# Substitutions in a nanobody against a nonstructural protein

Target, a nonstructural protein or one domain of it: MKLNVYVIRDQRTCFMTPTFDYNDQSAIRNFEHAVLQKESLFNSHAEDYSIYRIGEYDNQTGIISPEVSPVLILDGKDFGSFKEVH

Starting nanobody (numbered sequentially, not by an antibody scheme): QVQLVESGGGLVQPGGSLRLSCAASGISSDFLIEGWYRQAPGKQRELVARSTLSGITQYADSVKGRFTISRDNDKSTVYLQMNSLKPEDTAVYYCNIITLDPETRRSQKSWGQGTQVTVSS

Predicted structure:
Amino acid sequence: MKLNVYVIRDQRTCFMTPTFDYNDQSAIRNFEHAVLQKESLFNSHAEDYSIYRIGEYDNQTGIISPEVSPVLILDGKDFGSFKEVH
Amino acid sequence: QVQLVESGGGLVQPGGSLRLSCAASGISSDFLIEGWYRQAPGKQRELVARSTLSGITQYADSVKGRFTISRDNDKSTVYLQMNSLKPEDTAVYYCNIITLDPETRRSQKSWGQGTQVTVSS
Repeated sequence: MKLNVYVIRDQRTCFMTPTFDYNDQSAIRNFEHAVLQKESLFNSHAEDYSIYRIGEYDNQTGIISPEVSPVLILDGKDFGSFKEVH
Repeated sequence: QVQLVESGGGLVQPGGSLRLSCAASGISSDFLIEGWYRQAPGKQRELVARSTLSGITQYADSVKGRFTISRDNDKSTVYLQMNSLKPEDTAVYYCNIITLDPETRRSQKSWGQGTQVTVSS
């Protein structure tokens, strides 16, 4: 069975530890929970993060096969930002 | 190619209601992000409401409790229910949708043409 390999990038620093998921939609939902869910994470803005697919993993052969280059799936800037009102 | 058509704008009295619709065509997958933006004359476009694939909804403080974003997956349509409208809600409203192309597996951002909402005092 082949799993997709994803990374979250903090665009100010680096790519984070890779994760595995069966499909792009599941990985996107996890990304949204990580950066948007709830009030307690409001400090770190979603616009600083992006999720990439970097390859696949075959659990029958143990082989990781990379994408030619990281594929941007969703940029946190595309969530939009609510303007501060004074 | 994704195309968006907004409708439902118009002239309404203060305290009235409108429901904006954003019909999407040319998609074969779920919306990753849908949002409603507005731009009043002389102002920058601002995000009003957002909904995500995981179902998280968020609103600008100025519209909380009055506006509700929703989606009808069968019609590929995003809605903005606007209640208790105020003159300061007068703007052109745009929908923005991000989808995942199932063949390229890349995200694609699309904007509508905008629909005018006018709240007359």

All structures and outcomes here are predicted by a model, and none comes from an experiment.

## Candidate 1

In the parent (the best design so far), CDR2's R50 rests on target F79 and hydrogen-bonds to its backbone. I56 touches target L36, while CDR3's N96 has no steady partner. Is R50S + I56S + N96K positive, negative or null for affinity?

Prediction: Negative, most likely, so the parent stays. K96 gains a salt bridge to target D78, but S50 only grazes F79, S56 leaves L36, and the binder's L53 loses its backbone bond to target E32. The serines are probably too short to cover this hydrophobic patch.

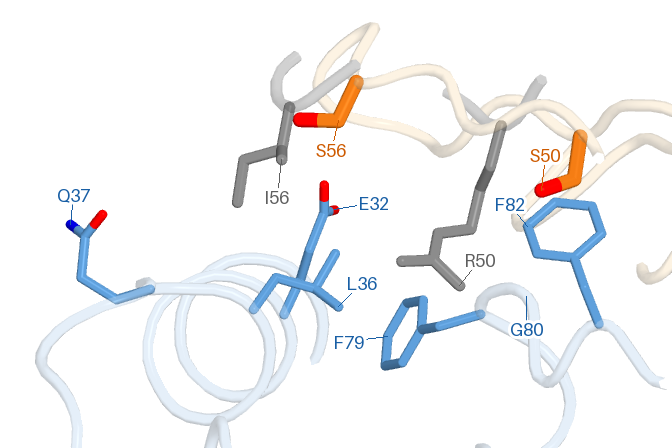
R50S and I56S near target E32, L36 and F79, with old side chains gray, new ones orange and target residues blue. Each close-up shows one of several predicted models, with close polar atoms joined by dashes; the description keeps to bonds found in a majority of the models.

## Candidate 2

The binder's L32, in CDR1, touches target I28. Its T52, in CDR2, lies against target E32 and F79 and hydrogen-bonds to E32. Is L32F + T52D worse at binding than the parent?

Prediction: Yes, far worse. The model cannot place this binder reliably. Aspartate may repel target E32, and phenylalanine may crowd I28, but their effects cannot be separated.

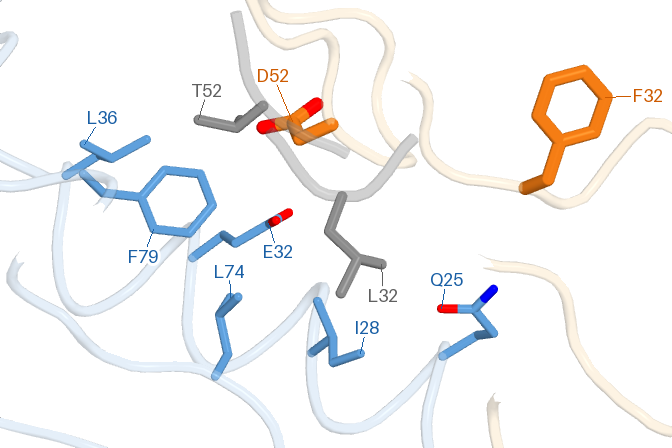
L32F and T52D near target I28, E32 and F79.

## Candidate 3

In CDR3, L100 touches target D24 and R106 touches target V71. R105 forms a salt bridge with target D24, hydrogen-bonds to target N4, and lies against target R53, making a backbone bond despite their like charges. Would L100F + R105K + R106L be a step backward?

Prediction: Yes, a long one, with no dependable binding arrangement. Lysine keeps the charge but lacks arginine's flat, branched tip, which may be needed to bridge N4 and D24. The other substitutions could also contribute.

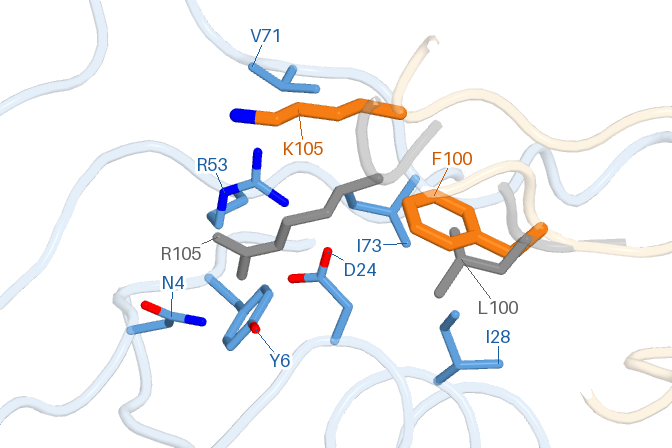
R105K and L100F near target N4, D24 and R53.

## Candidate 4

The binder's T52 and L53 both hydrogen-bond to target E32, and L53 nestles against target Q25, I28 and R29. Would T52R + L53E make the binder better?

Prediction: Probably not; it looks far worse, and its placement is uncertain. The new charges seem to complement target E32 and R29, but arginine may not fit threonine's space, and glutamate gives up leucine's hydrophobic surface.

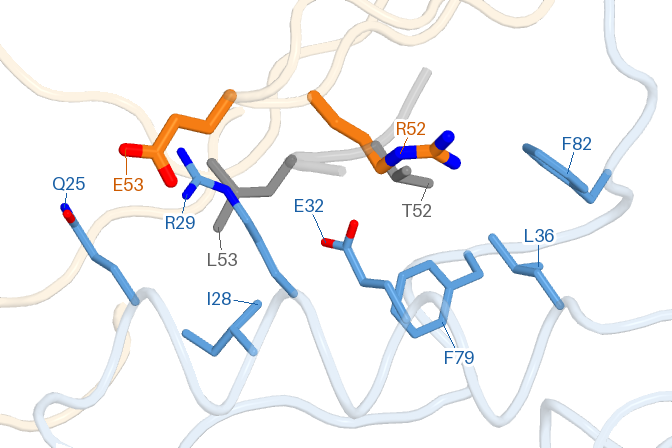
T52R and L53E near target I28, R29 and E32.

## Candidate 5

The binder's L32 meets target I28, while its Y59, in CDR2, only brushes target F82. How does L32M + Y59F rate for affinity?

Prediction: Negative, most likely. F59 still brushes F82, but M32 finds no steady partner. The binder's I33 and L47 lose target D78 and G80, respectively, although its R50 gains a bond to D78's backbone. Flexible methionine may settle against I28 less well than branched leucine.

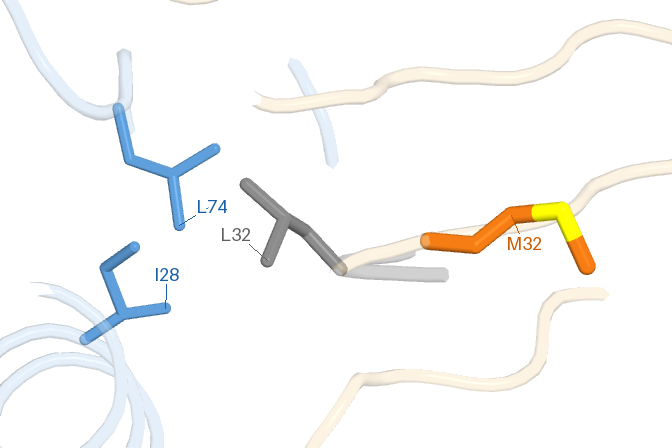
L32M near target I28 and L74.

## Candidate 6

CDR1's I33 sits against target L74, D78 and F79. In CDR3, S107 hydrogen-bonds to the backbone of target I73, and K109 forms a salt bridge with D78. Does I33Y + S107F + K109A bind worse than the parent?

Prediction: Yes, much worse, and no trustworthy complex emerges. The aromatic rings may crowd the interface, while alanine cannot keep the salt bridge.

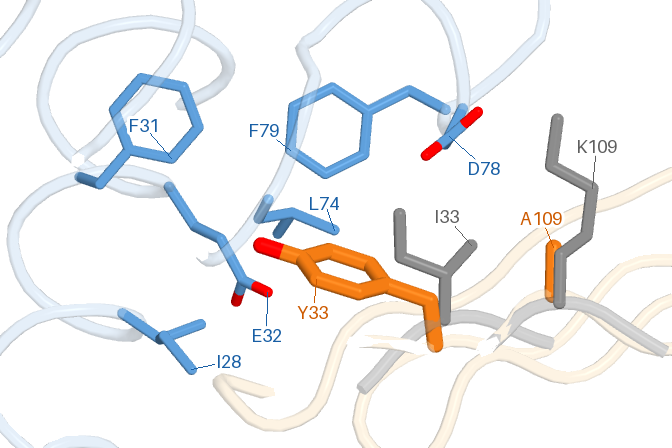
I33Y and K109A, laid onto the parent's pose, near target L74, D78 and F79.

## Candidate 7

The binder's R50 contacts target F79 and bonds to its backbone, and its R106 leans on target V71. Would R50F + R106L set the binder back?

Prediction: No, it is more like standing still, and the parent is kept. F50 gives up the hydrogen bond but reaches target L36, F79 and F82. L106 only skims target V71 and L72, while the binder's T52 loses its bond to target E32 and its L53 leaves target I28. Broader hydrophobic contact may offset these losses.

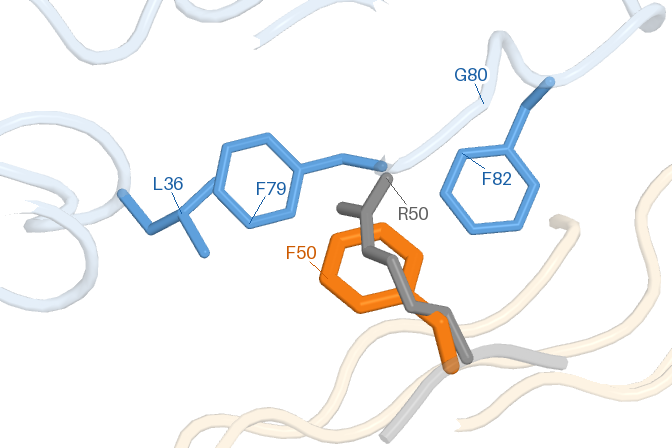
R50F near target L36, F79 and F82.

## Candidate 8

CDR2's Q58 touches target F82, and CDR3's S107 hydrogen-bonds to the backbone of target I73. Would Q58K + S107P improve the binder?

Prediction: Probably, yes, and this becomes the parent. K58 stays on F82, while P107 trades the hydrogen bond for contact with target L72 and I73. Proline may suit this hydrophobic strand and stiffen the loop, though lysine could share the credit. The gain comes even though framework residues Q44, L47 and A60 lose target K83, S81 and F82, respectively.

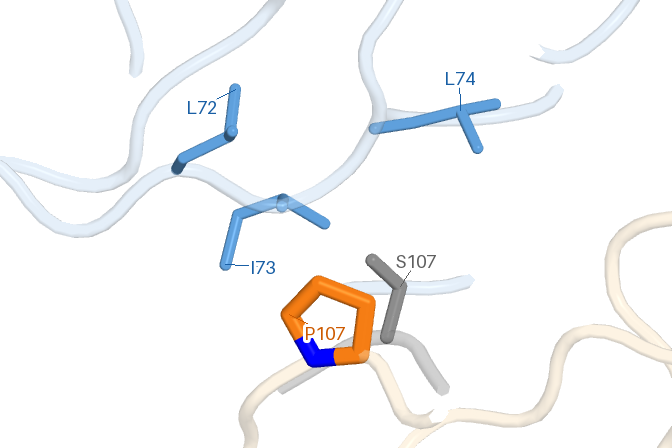
S107P near target L72, I73 and L74.

## Candidate 9

CDR2's S54 hydrogen-bonds to target E32 through both backbone and side chain, and its K58 lies against target F82. Is S54G + K58P positive, negative or null for affinity?

Prediction: Strongly negative, most likely, with no settled position on the target. Glycine removes the hydroxyl and adds flexibility, while proline may distort the strand leaving the CDR2 loop.

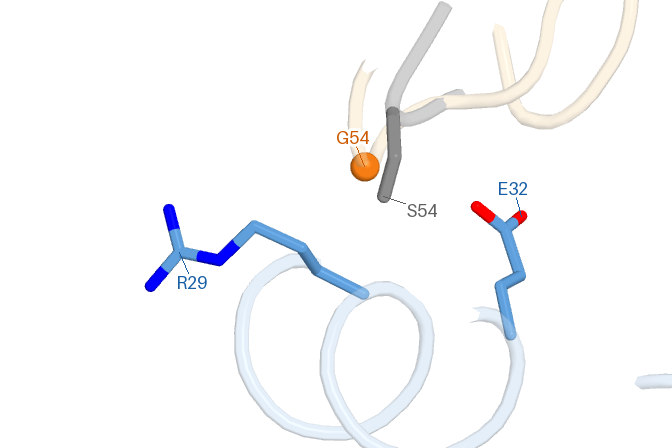
S54G near target R29 and E32.

## Candidate 10

The binder's L32 touches target I28, whereas D101 and P102 in CDR3 have no steady partners. Is L32I + D101S + P102R worse at binding than the parent?

Prediction: No, it is better, and all three substitutions carry forward. I32 reaches both target I28 and L74, and the binder's D30 gains a hydrogen bond to target Q25. Isoleucine's shape may fit this patch better. S101 and R102 make no steady contact, but could help through loop shape or overall charge.

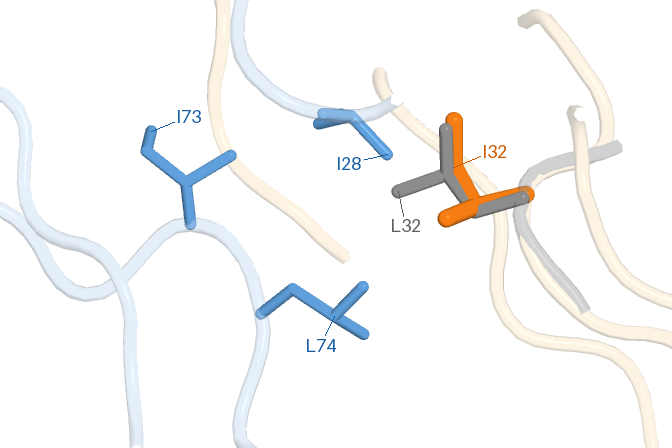
L32I near target I28, I73 and L74.

## Candidate 11

The binder's S54 bonds to target E32, and its R105 engages target N4, D24 and R53. Would S54N + R105F be a step backward?

Prediction: Yes, binding worsens sharply. N54 keeps the bonds to E32 and adds bonding to target R29, but F105 only glances off target R53, V71 and I73. Losing arginine's salt bridge and hydrogen bonds is the likelier cause.

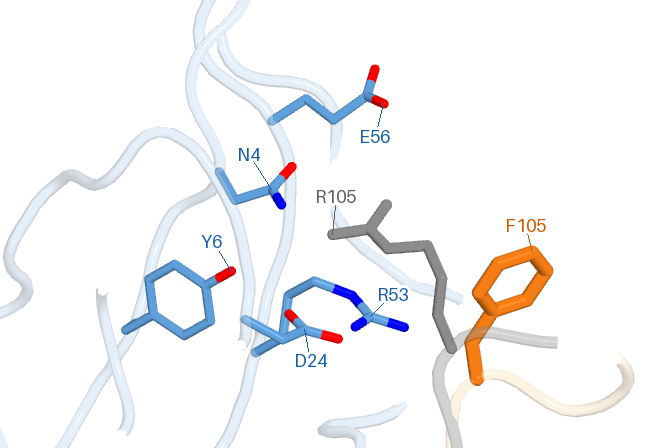
R105F near target N4, D24 and R53.

## Candidate 12

In CDR2, T52 and S54 hydrogen-bond to target E32, and I56 touches target L36. Would T52N + S54F + I56V make the binder better?

Prediction: Probably not; it looks much worse, and the model cannot dock it convincingly. Replacing both small hydroxyl residues with larger ones may disrupt the fit around E32, and valine has less reach toward L36.

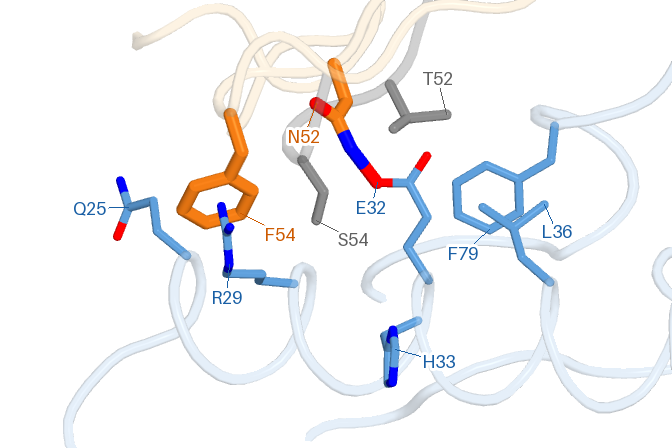
T52N and S54F near target R29, E32 and H33.

## Candidate 13

The binder's I56 contacts target L36. Its K58 rests on target F82, which its Y59 brushes. How does I56K + K58F + Y59I rate for affinity?

Prediction: Very negative, most likely. K56 and F58 keep their partners, but I59 has none. The binder's R50 leaves target F79 for the backbone of target D78, and its L47 loses target G80. The substitutions may dislodge neighbors from this part of the target.

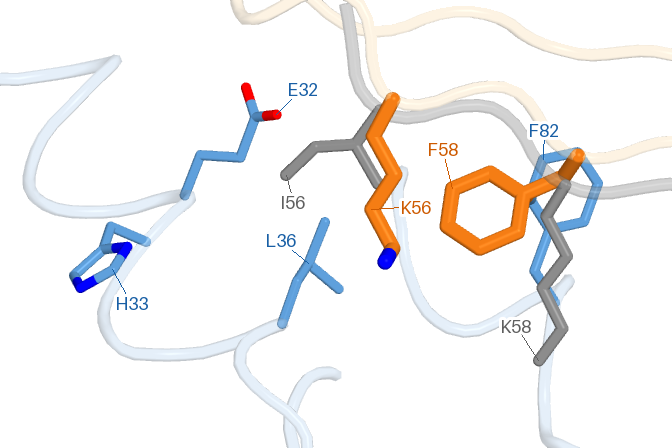
I56K and K58F near target L36 and F82.

## Candidate 14

The binder's K58 touches target F82, and its S101 has no steady partner. Does K58Q + S101D, which restores two starting residues, bind worse than the parent?

Prediction: Yes, far worse. Q58 still touches F82, D101 stays unpaired, and the binder's L47 loses target G80. These contacts hardly explain so large a drop. Both substitutions make the binder more negative, which may matter near the target's acidic residues.

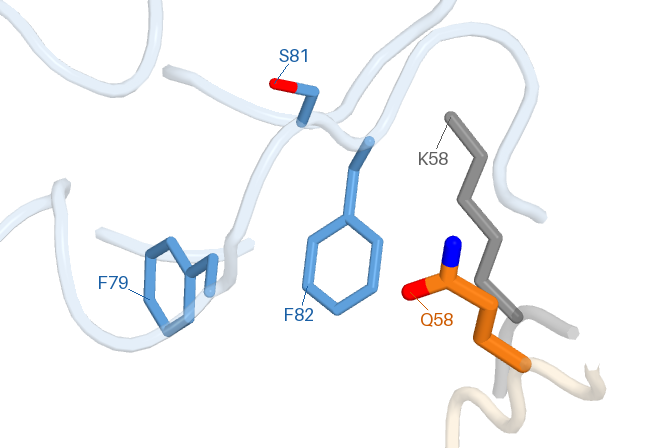
K58Q near target F79, S81 and F82.

## Candidate 15

The binder's S54 bonds to target E32, while its L100 and R106 touch target D24 and V71, respectively. Would S54D + L100F + R106F set the binder back?

Prediction: Yes, a long way, and the modelled complex is unreliable. Aspartate would face the like charge of E32, and the new rings may be too bulky for CDR3.

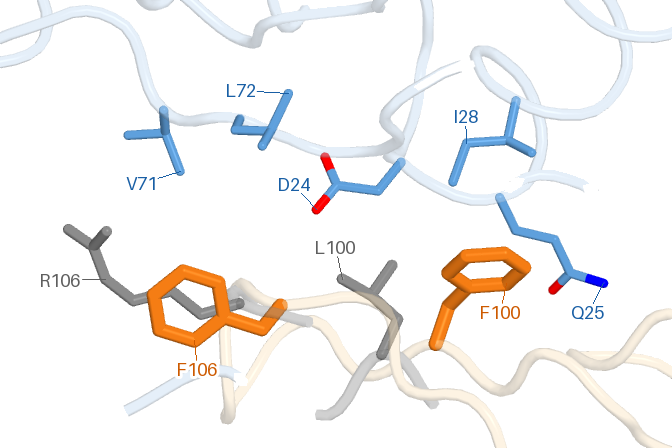
L100F and R106F near target D24 and V71.

## Candidate 16

The binder's T52 and L53 hold target E32, with L53 also against target Q25, I28 and R29. Its R106 touches target V71. Would T52K + L53R + R106V improve the binder?

Prediction: Probably not; it looks far worse, with no clear binding mode. Positive charge near E32 may count for less than fit: both new CDR2 side chains are long, and the arginine could repel target R29.

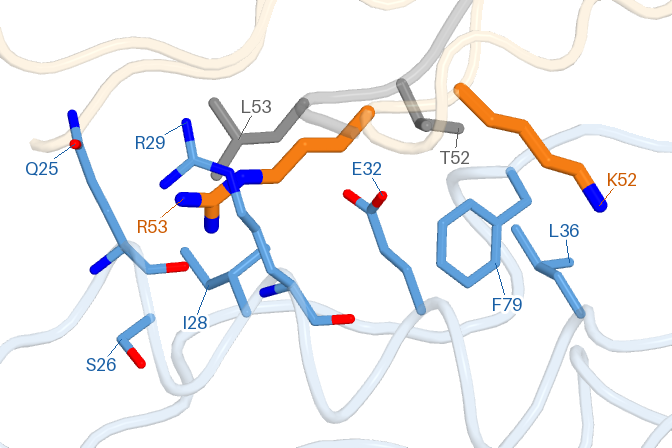
T52K and L53R, laid onto the parent's pose, near target I28, R29 and E32.

## Candidate 17

The binder's S54 hydrogen-bonds to target E32, and its R106 contacts target V71. Is S54V + R106V positive, negative or null for affinity?

Prediction: Negative, most likely. V54 lies against target R29, E32 and H33 without hydrogen bonding, and V106 hardly reaches V71. The added nonpolar contact probably fails to repay the lost bonds.

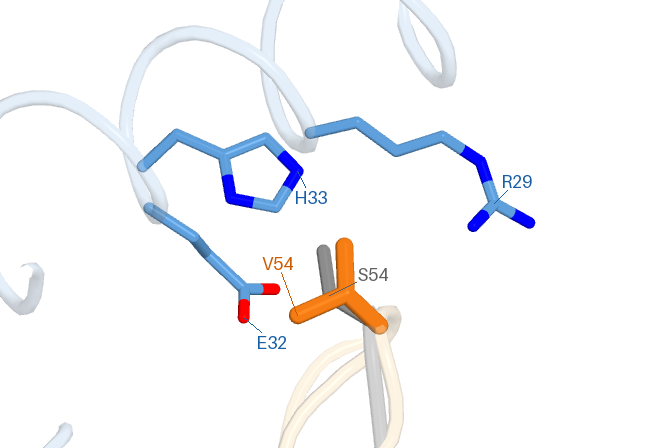
S54V near target R29, E32 and H33.

## Candidate 18

The binder's Y59 brushes target F82, and its R105 engages target N4, D24 and R53. Is Y59S + R105S worse at binding than the parent?

Prediction: Yes, worse. S59 still brushes F82, but S105 only skims target R53, V71, L72 and I73, and the binder's R106 loses V71. Serine is uncharged and probably too short to replace arginine's links.

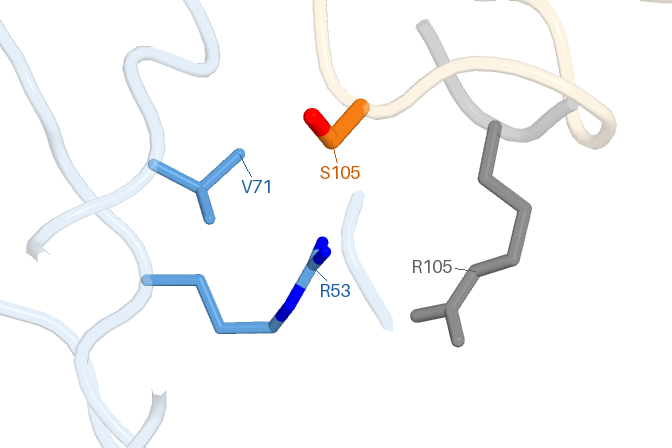
R105S near target R53 and V71, with the parent laid onto the new pose.

## The best design

Candidate 10 is the best overall, carrying L32I + Q58K + D101S + P102R + S107P. It is predicted to bind far better than the starting nanobody, with moderate confidence in its interface.

Final sequence: QVQLVESGGGLVQPGGSLRLSCAASGISSDFIIEGWYRQAPGKQRELVARSTLSGITKYADSVKGRFTISRDNDKSTVYLQMNSLKPEDTAVYYCNIITLSRETRRPQKSWGQGTQVTVSS

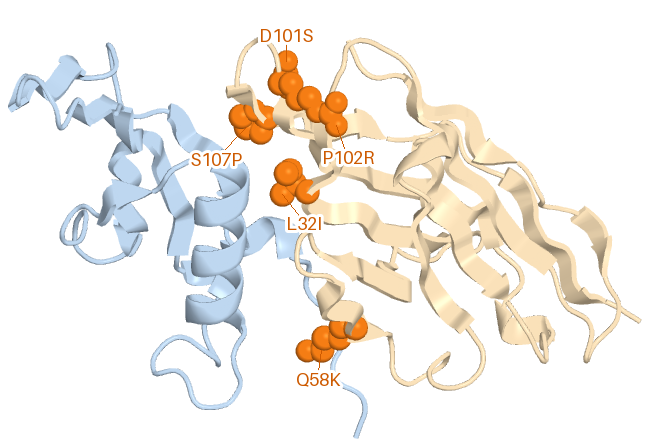
The final complex, with the target pale blue, the binder pale orange and side chains that differ from the start as orange spheres.

## What this target wants

Substitutions always came in groups, so preferences at single positions are inferences.

Around target E32, the predictions favor small hydrogen-bonding side chains at binder positions 52 and 54, threonine and serine, with leucine between them. Toward target N4 and D24 they favor the binder's R105, since every candidate replacing it fares worse. The binder's K109 supplies a salt bridge to target D78.

On the hydrophobic surfaces, they favor branched aliphatic residues: binder I32 and I33 across target I28, L74 and F79, and binder I56 on target L36. Proline at binder position 107 appears to suit target L72 and I73. Position 50 seems to need a large side chain against target F79, either arginine or phenylalanine. Binder K58, beside target F82, and the uncharged S101 are best kept together.

The predictions argue against charged replacements at binder positions 52 to 54, aromatic rings at 32, 33 or 100, and added negative charge. They also caution against trading an existing network for a new salt bridge or hydrogen bond, which does not by itself improve modelled binding.